# Nanobody variants against pyridoxamine 5'-phosphate oxidase

Target, pyridoxamine 5'-phosphate oxidase: MASDDAWRFLEHTRFGRLALSVANEPDIFPINYLAHDGKLLIRTNPGTKLAELTINDTVAFEIDGLAENEAWSVVLKGTARVLESQTEIDAASELPLAPWLKTLKYTFVEITPSSVRGIRFELGTEPERF

Starting nanobody, numbered sequentially along the chain: EVQLVESGGGLVQAGGSLRLSCAASGFTFSLYPMYWYRQAPGKQRVVVASIAISGRTLYSNSVKGRFTISRDNAKNTVYLQMNSLKPEDTAVYYCARQSLERGILGFHWGQGTQVTVSS

Folding the sequences together gives this model.
């Protein structure tokens, strides 16, 4: 799968799996995101995984799906950064991210890709005829 | 509550056309990519087309050039224009939106609409 095709899949989903690690302890969790301007943008609540990004900003991100008799997967690797400048926060707030109503505060995390790789593979065979 | 309601299915002869509609409610429609899936008898449900928030489209190889997905954000509706229909397009067609509930990735599905293409 060409890298331009892999990026198009990222634009066609709003949820994926973010992988991160601190002290060789990996963790994976689902996240709401937006593919925008060659980067991924996440609006999230503080207090669960955000501290891990201040220690180790290296992340991986994965999406997958089905197309006819094949499955596809896109894996992005990159660097996560918590947006801190008000100019950046204001710009991120204008983007069409899904709103979260009852939160204590919103934090924006930007993921800058270092690699984007897509794969496709064929699902199993059809049942035999009798 | 998220609701997706498909319509426009029916019986059509090979070479014919149908237009499917999916009315959406219970969420901010313009903020989500939308999908059409189909499920033929005895087979698993597979994606046919998707449309991003930006309006960019993706198609499976089997329908590229024959089917067109579109959306109208003012009407909270996604469409599938199906042209040059073939018997192998016979399936139940589902409108879908991705979901993330209680940490589980999945989909919200409509009830589906039957499309039957006769030879």
């Amino acid at each position: 799968m060409a890298s331009d095709d892999a990026w198009r899949f990222l634009e066609h989903t709003r949820f994926g799996r973010l992988a991160l690690s601190v002290a060789n302890e990996p963790d994976i969790f689902p996240i709401n995101y937006l593919a925008h301007d060659g980067k991924l943008l996440i609006r999230t609540n503080p207090g669960t995984k955000l501290a891990e990004l201040t220690i180790n900003d290296t992340v991986a991100f994965e999406i997958d799906g089905l197309a006819e008799n094949e499955a596809w997967s896109v894996v992005l690797k990159g660097t996560a950064r918590v947006l801190e400048s008000q100019t950046e926060i204001d710009a991120a707030s204008e983007l069409p991210l899904a709103p979260w109503l009852k939160t204590l505060k919103y934090t924006f995390v930007e993921i800058t890709p270092s690699s984007v790789r897509g794969i496709r593979f064929e699902l199993g065979t059809e049942p035999e005829r009798f | 509550e998220v609701q997706l309601v498909e319509s426009g299915g029916g019986l059509v002869q090979a070479g014919g056309s149908l237009r499917l509609s999916c009315a959406a409610s219970g969420f901010t429609f313009s903020l989500y990519p939308m999908y059409w899936y189909r499920q033929a008898p005895g087979k698993q449900r597979v994606v046919v087309a998707s449309i991003a928030i930006s309006g960019r489209t993706l198609y499976s190889n089997s329908v590229k050039g024959r089917f067109t997905i579109s959306r109208d954000n003012a009407k909270n509706t996604v469409y599938l224009q199906m042209n040059s229909l073939k018997p192998e397009d016979t399936a139940v067609y589902y409108c879908a939106r991705q979901s993330l509930e209680r940490g589980i990735l999945g989909f919200h599905w409509g009830q589906g609409t039957q499309v039957t293409v006769s030879s």

All structures and outcomes here are computed predictions, not measurements.

## Step 1: Y32->I

Problem: The binder's Y32, in CDR1, rests against target F15. Is Y32->I likely to make the binder stickier?

Solution: No, likely less sticky, so the starting design remains the current lead. The variant cannot be placed reliably on the target. Isoleucine may be a poor substitute for an aromatic ring beside F15.

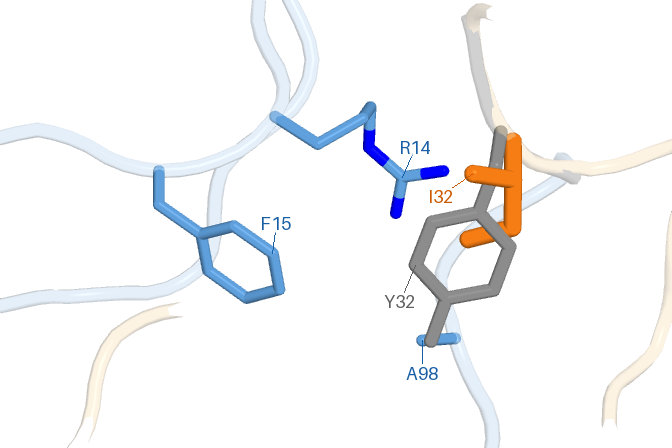
Y32->I overlaid on the earlier pose near target R14, F15 and A98, with the old side chain gray, the new orange and the target blue. The close-ups each come from a single predicted structure, whose polar contacts are dashed; the discussion ignores those that don't recur across predictions.

## Step 2: I53->L and L105->I

Problem: Binder I53 (CDR2) grazes target R14, L34 and P96, while binder L105 (CDR3) lies against target F15, G16, R17 and P30. Are I53->L and L105->I bad news for binding?

Solution: No, good news: predicted binding rises, and this becomes the current lead. L53 settles against P96, and I105 keeps the same partners. Binder L31 gains target P99, while binder P33 loses target T13. Different branching may improve the hydrophobic fit, but neither edit can be credited alone.

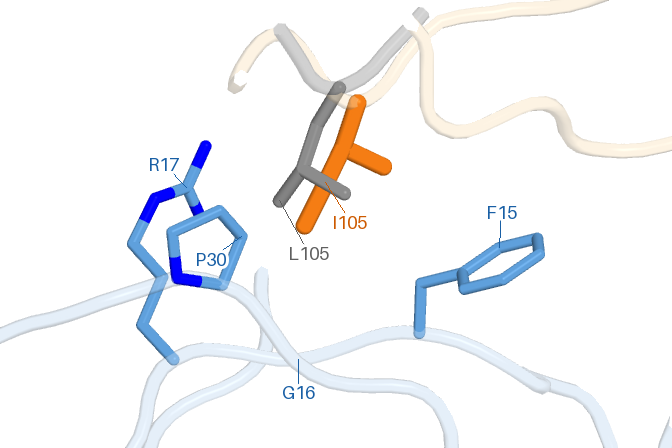
L105->I beside target F15, G16, R17 and P30.

## Step 3: T28->N and I105->L

Problem: Binder T28 (CDR1) brushes target P99, and binder I105 covers target F15, G16, R17 and P30. Explain whether the variant with T28->N and I105->L gains or loses affinity.

Solution: It loses a great deal of predicted affinity and is dropped. No dependable binding arrangement emerges. The starting design accommodates L105, which casts suspicion on N28, though the contacts do not explain the loss.

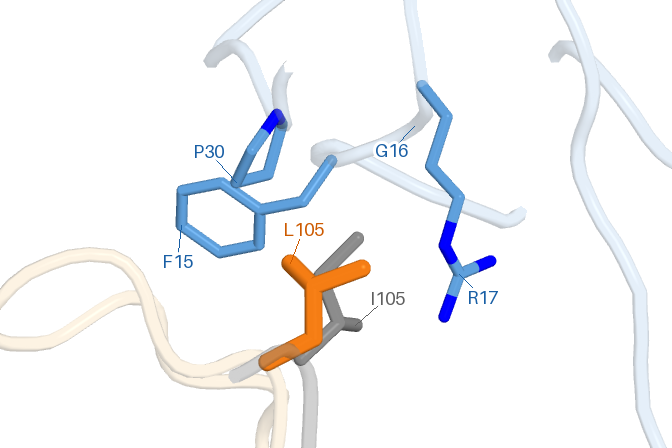
I105->L beside target F15, G16, R17 and P30.

## Step 4: L31->S and L58->M

Problem: Binder L31 (CDR1) touches target P96, A98 and P99, and its backbone hydrogen-bonds to target R14. Binder L58 (CDR2) sits against target R8, F9 and H12. Are L31->S and L58->M tolerated without loss of affinity?

Solution: Yes, and predicted affinity even improves greatly, so both join the current lead. S31 keeps the R14 bond and P96 contact, M58 keeps all of leucine's partners, and binder I105 loses target R17. Small serine may ease crowding, or flexible methionine may fit better; this step cannot separate the two.

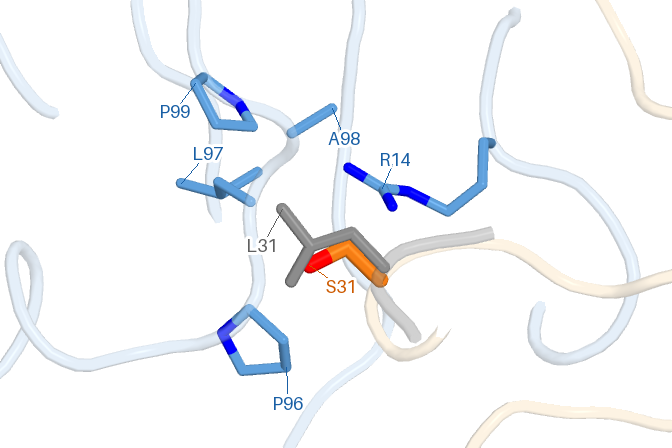
L31->S beside target R14 and P96 through P99.

## Step 5: S31->W and A52->K

Problem: Binder S31 meets target R14 and P96, and binder A52 (CDR2) lies against target E11 and H12. Are S31->W and A52->K likely to make the binder stickier?

Solution: No, likely far less sticky, and the current lead stands. The modelled placement becomes uncertain. Both edits put large side chains where small ones sit close to the target, so either could cause crowding.

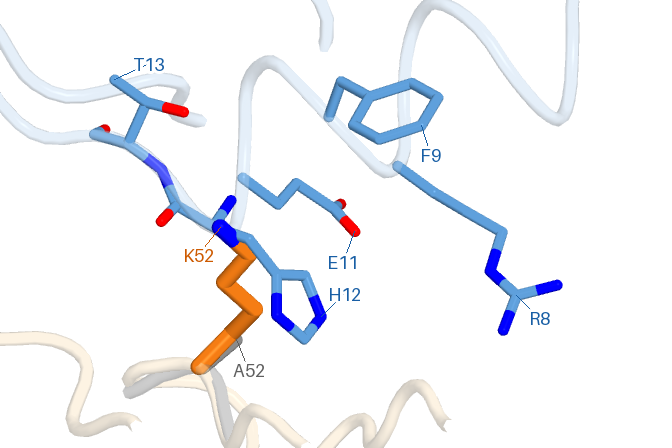
A52->K overlaid on the earlier pose near target E11, H12 and T13.

## Step 6: S31->R

Problem: Binder S31 touches target P96 and bonds through its backbone to target R14. Is S31->R bad news for binding?

Solution: Yes, predicted binding suffers, so serine stays. R31 keeps those contacts, reaches target P99 and hydrogen-bonds to the backbone of target L97. However, binder Y32 shifts from target F15 to R14. The longer side chain may cost more by disturbing its neighbor than it adds.

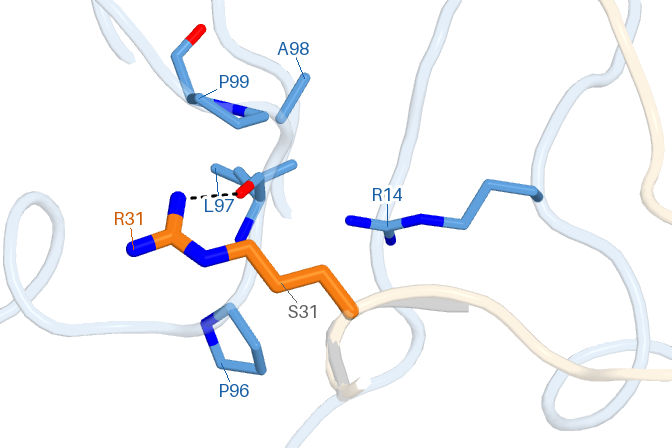
S31->R beside target R14, P96, L97 and P99.

## Step 7: T28->H and Y32->W

Problem: Binder T28 skims target P99, and binder Y32 leans on target F15 and A98. Explain whether the variant with T28->H and Y32->W gains or loses affinity.

Solution: Neither; predicted affinity is roughly conserved, and the current lead is unchanged. H28 has no consistent partner, while W32 contacts target R14 and F15. Together with step 1, this suggests that an aromatic ring suits position 32.

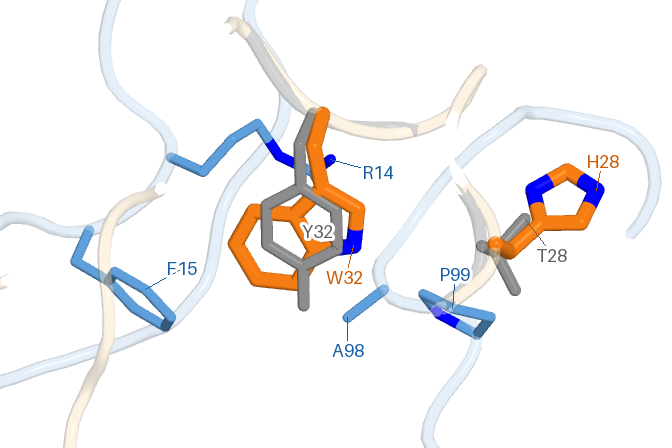
Y32->W and T28->H near target R14, F15, A98 and P99.

## Step 8: P33->R and T57->S

Problem: Binder P33 (CDR1) nestles against target H12, T13 and R14. The backbone of binder T57 (CDR2) hydrogen-bonds to target R8. Are P33->R and T57->S tolerated without loss of affinity?

Solution: No, predicted affinity falls sharply, and neither is kept. No trustworthy pose results. Serine could make the same backbone bond, so the bulky arginine is the likelier cause, though it is not tested alone.

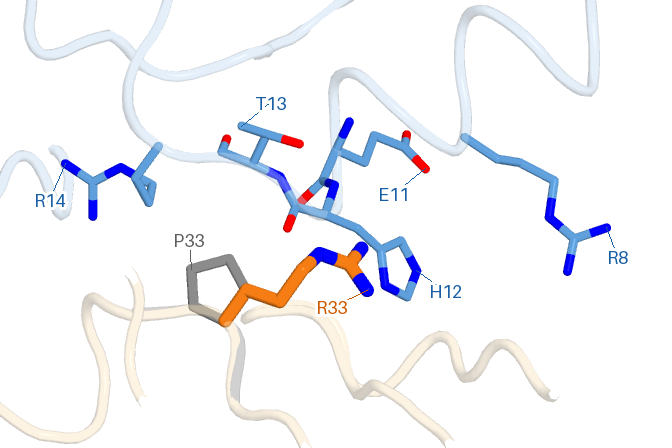
P33->R overlaid on the earlier pose near target H12, T13 and R14.

## Step 9: Y35->R and L100->I

Problem: Binder Y35 (CDR1) hydrogen-bonds to the backbone of target H12. Binder L100 (CDR3) presses against target F15, P30 and I31. Are Y35->R and L100->I likely to make the binder stickier?

Solution: No, likely much less sticky, and both are discarded. The complex is too uncertain to read contacts from. A lost hydrogen bond, an added charge or altered hydrophobic packing could each contribute.

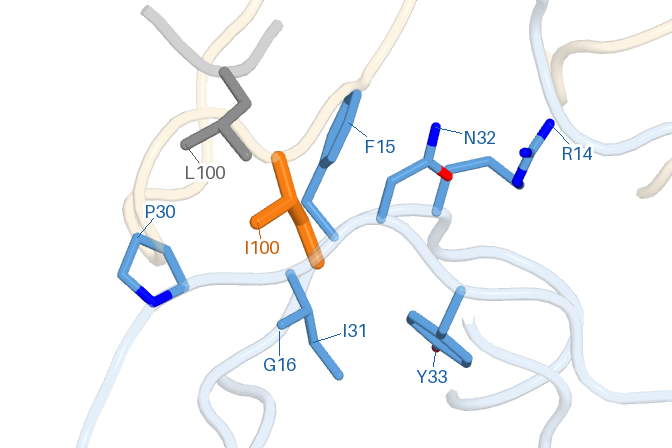
L100->I overlaid on the earlier pose near target F15, P30 and I31.

## Step 10: T28->F

Problem: Binder T28 only just reaches target P99. Is T28->F bad news for binding?

Solution: No, it's neutral news: predicted binding is about the same, and T28 stays. F28 rests on target A98, but this peripheral contact apparently adds little.

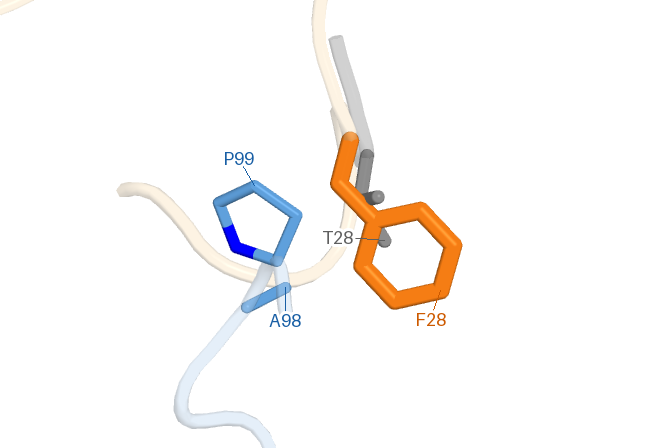
T28->F beside target A98 and P99.

## Step 11: P33->T

Problem: Binder P33 fits against target H12, T13 and R14. Explain whether the P33->T variant gains or loses affinity compared with the current lead.

Solution: It loses predicted affinity, so proline stays. T33 touches H12 and hydrogen-bonds to its backbone but gives up T13 and R14. Binder Q98 also loses target T13. The new bond seemingly cannot replace the close fit of proline's ring.

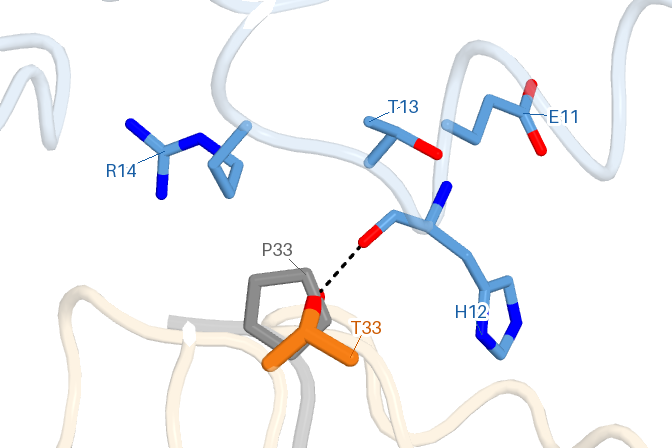
P33->T beside target E11 through R14.

## Step 12: R56->D

Problem: Binder R56 (CDR2) forms a salt bridge with target E11, lies against the like-charged target R8, and bonds through its backbone to target H12. Is R56->D tolerated without loss of affinity?

Solution: Yes, and predicted affinity even improves, making this the current lead. D56 forms a salt bridge with R8, keeps the backbone bond and adds another hydrogen bond to H12. These gains probably outweigh its own like-charge approach to E11. Binder T28, Y32 and I105 also pick up target A98, R14 and R17, respectively.

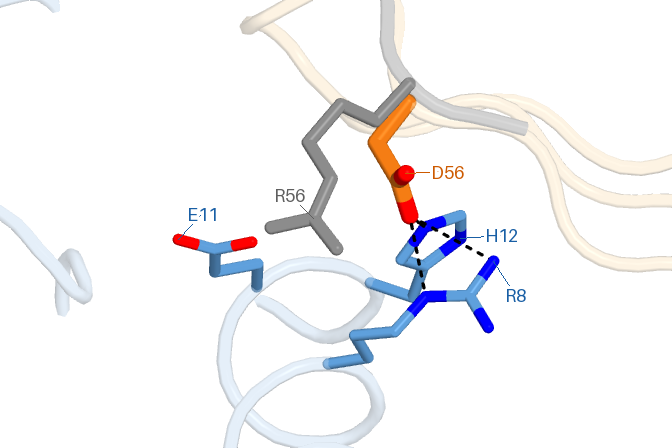
R56->D beside target R8, E11 and H12.

## Step 13: P33->H

Problem: Binder P33 still sits against target H12, T13 and R14. Is P33->H likely to make the binder stickier?

Solution: No, likely far less sticky, and the edit is dropped. H33 keeps those partners and hydrogen-bonds to the backbones of target E11 and T13. Yet binder T28, S31 and Y32 lose target A98, P96 and F15, respectively. The larger ring may pry the rest of CDR1 away.

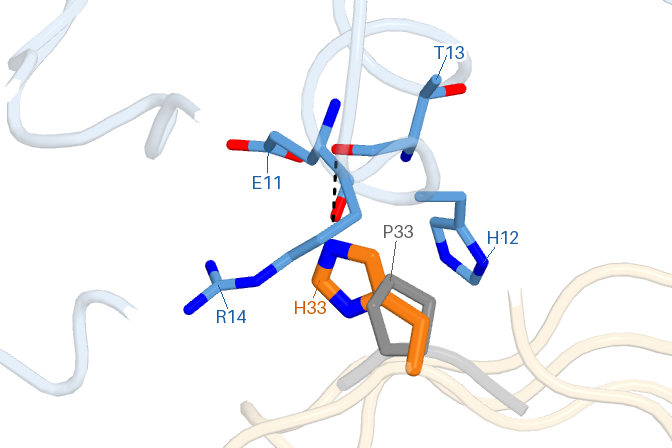
P33->H beside target E11 through R14.

## Step 14: I51->S and M58->Q

Problem: Binder I51 (CDR2) has only glancing contact with target H12, while binder M58 lies across target R8, F9 and H12. Are I51->S and M58->Q bad news for binding?

Solution: Yes, predicted binding suffers badly, and the current lead holds. The variant finds no convincing placement. Both edits swap hydrophobic side chains for polar ones, which might weaken CDR2's internal support at 51 or target packing at 58.

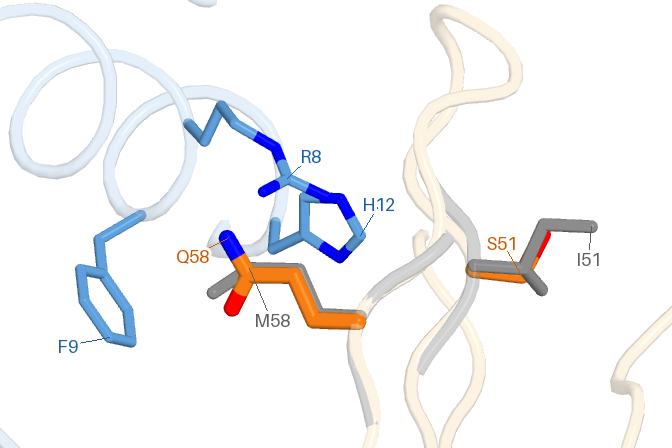
M58->Q and I51->S overlaid on the earlier pose near target R8, F9 and H12.

## Step 15: G103->N

Problem: Binder G103 (CDR3) lightly brushes target P30. Explain whether the G103->N variant gains or loses affinity.

Solution: It loses much of its predicted affinity, so glycine stays. N103 makes no lasting target contact. Binder L100 gains target R14 and N32, but binder Y32 loses target R14 and F15, and binder T28 loses target A98. Glycine may permit a CDR3 shape that lets both loops seat together.

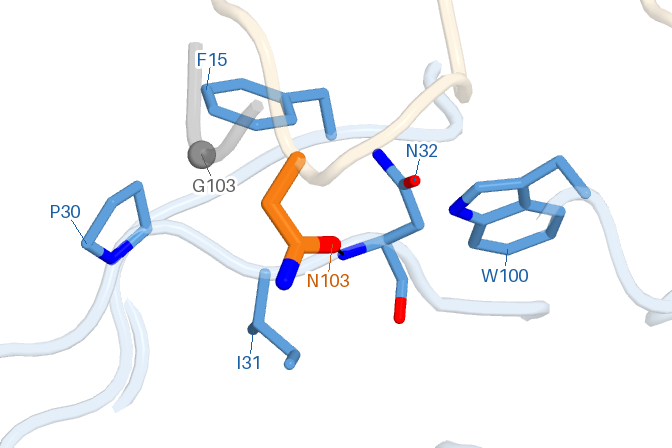
G103->N near target F15, P30 and N32, with the old binder overlaid on the new pose.

## Step 16: S30->D

Problem: Binder S30 (CDR1) makes marginal contact with target P96. Is S30->D tolerated without loss of affinity?

Solution: Yes, with predicted affinity essentially unchanged; the current lead keeps S30. D30 likewise only grazes P96, so its charge probably faces solvent.

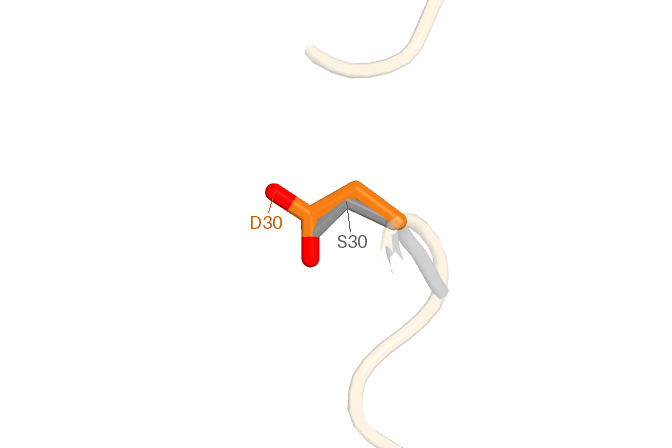
S30->D, with no target residue close enough to draw.

## Step 17: L53->V and M58->Y

Problem: Binder L53 touches target P96, and binder M58 touches target R8, F9 and H12. Are L53->V and M58->Y likely to make the binder stickier?

Solution: No, likely far less sticky, and neither carries forward. The binding geometry is left unresolved. Valine may fall short of P96, or tyrosine may be too bulky against the target helix.

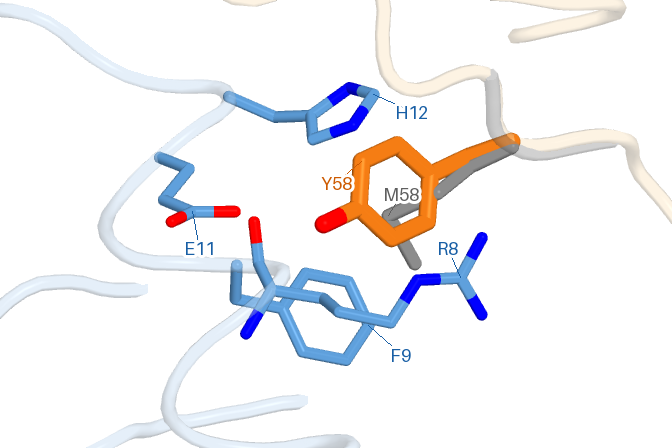
M58->Y overlaid on the earlier pose near target R8, F9 and H12.

## Step 18: M58->L and S99->T

Problem: Binder M58 rests on target R8, F9 and H12, and binder S99 (CDR3) skims target F15. Are M58->L and S99->T bad news for binding?

Solution: No, it's neutral news: predicted binding is similar, and the current lead stays. Both new residues keep the old contacts, though binder framework residue S60 loses its packing against target E68. Leucine and methionine appear interchangeable at 58, which hints, without proving it, that L31->S matters more in step 4.

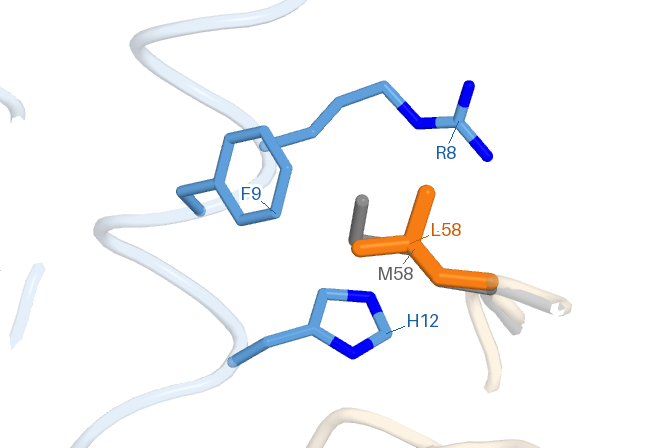
M58->L beside target R8, F9 and H12.

## The best design and what the target wants

The best design comes from step 12 and carries L31->S, I53->L, R56->D, L58->M and L105->I. Its interface is confidently modelled, and it is predicted to bind far better than the start.

Final sequence: EVQLVESGGGLVQAGGSLRLSCAASGFTFSSYPMYWYRQAPGKQRVVVASIALSGDTMYSNSVKGRFTISRDNAKNTVYLQMNSLKPEDTAVYYCARQSLERGIIGFHWGQGTQVTVSS

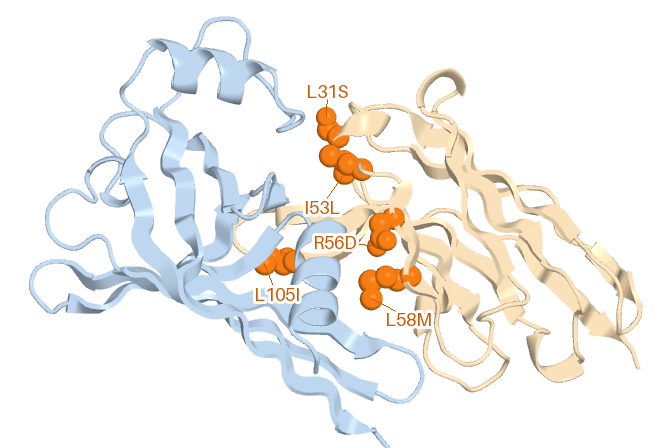
The final complex, with the target pale blue, the binder pale orange and side chains that differ from the start as orange spheres.

Against the target helix bearing R8, F9 and H12, the predictions favor aspartate over arginine at binder position 56, and methionine or leucine at 58. Binder Y35, S50 and A52 also gather around target H12, though none is tested alone.

Along target H12 to F15, they favor a compact proline at binder position 33 and an aromatic ring at 32. A small serine at 31 and leucine at 53 meet target P96. The aliphatic binder residues L100 and I105 cover target F15 and P30, with glycine preferred between them at 103. Binder positions 28 and 30 offer little predicted gain.

The predictions disfavor bulk at binder positions 31 and 33, removing the ring at 32, and replacing G103. Lysine at 52 and glutamine or tyrosine at 58 are also suspect, though only from paired edits. Above all, they favor keeping CDR1 closely seated over adding hydrogen bonds that disturb its fit.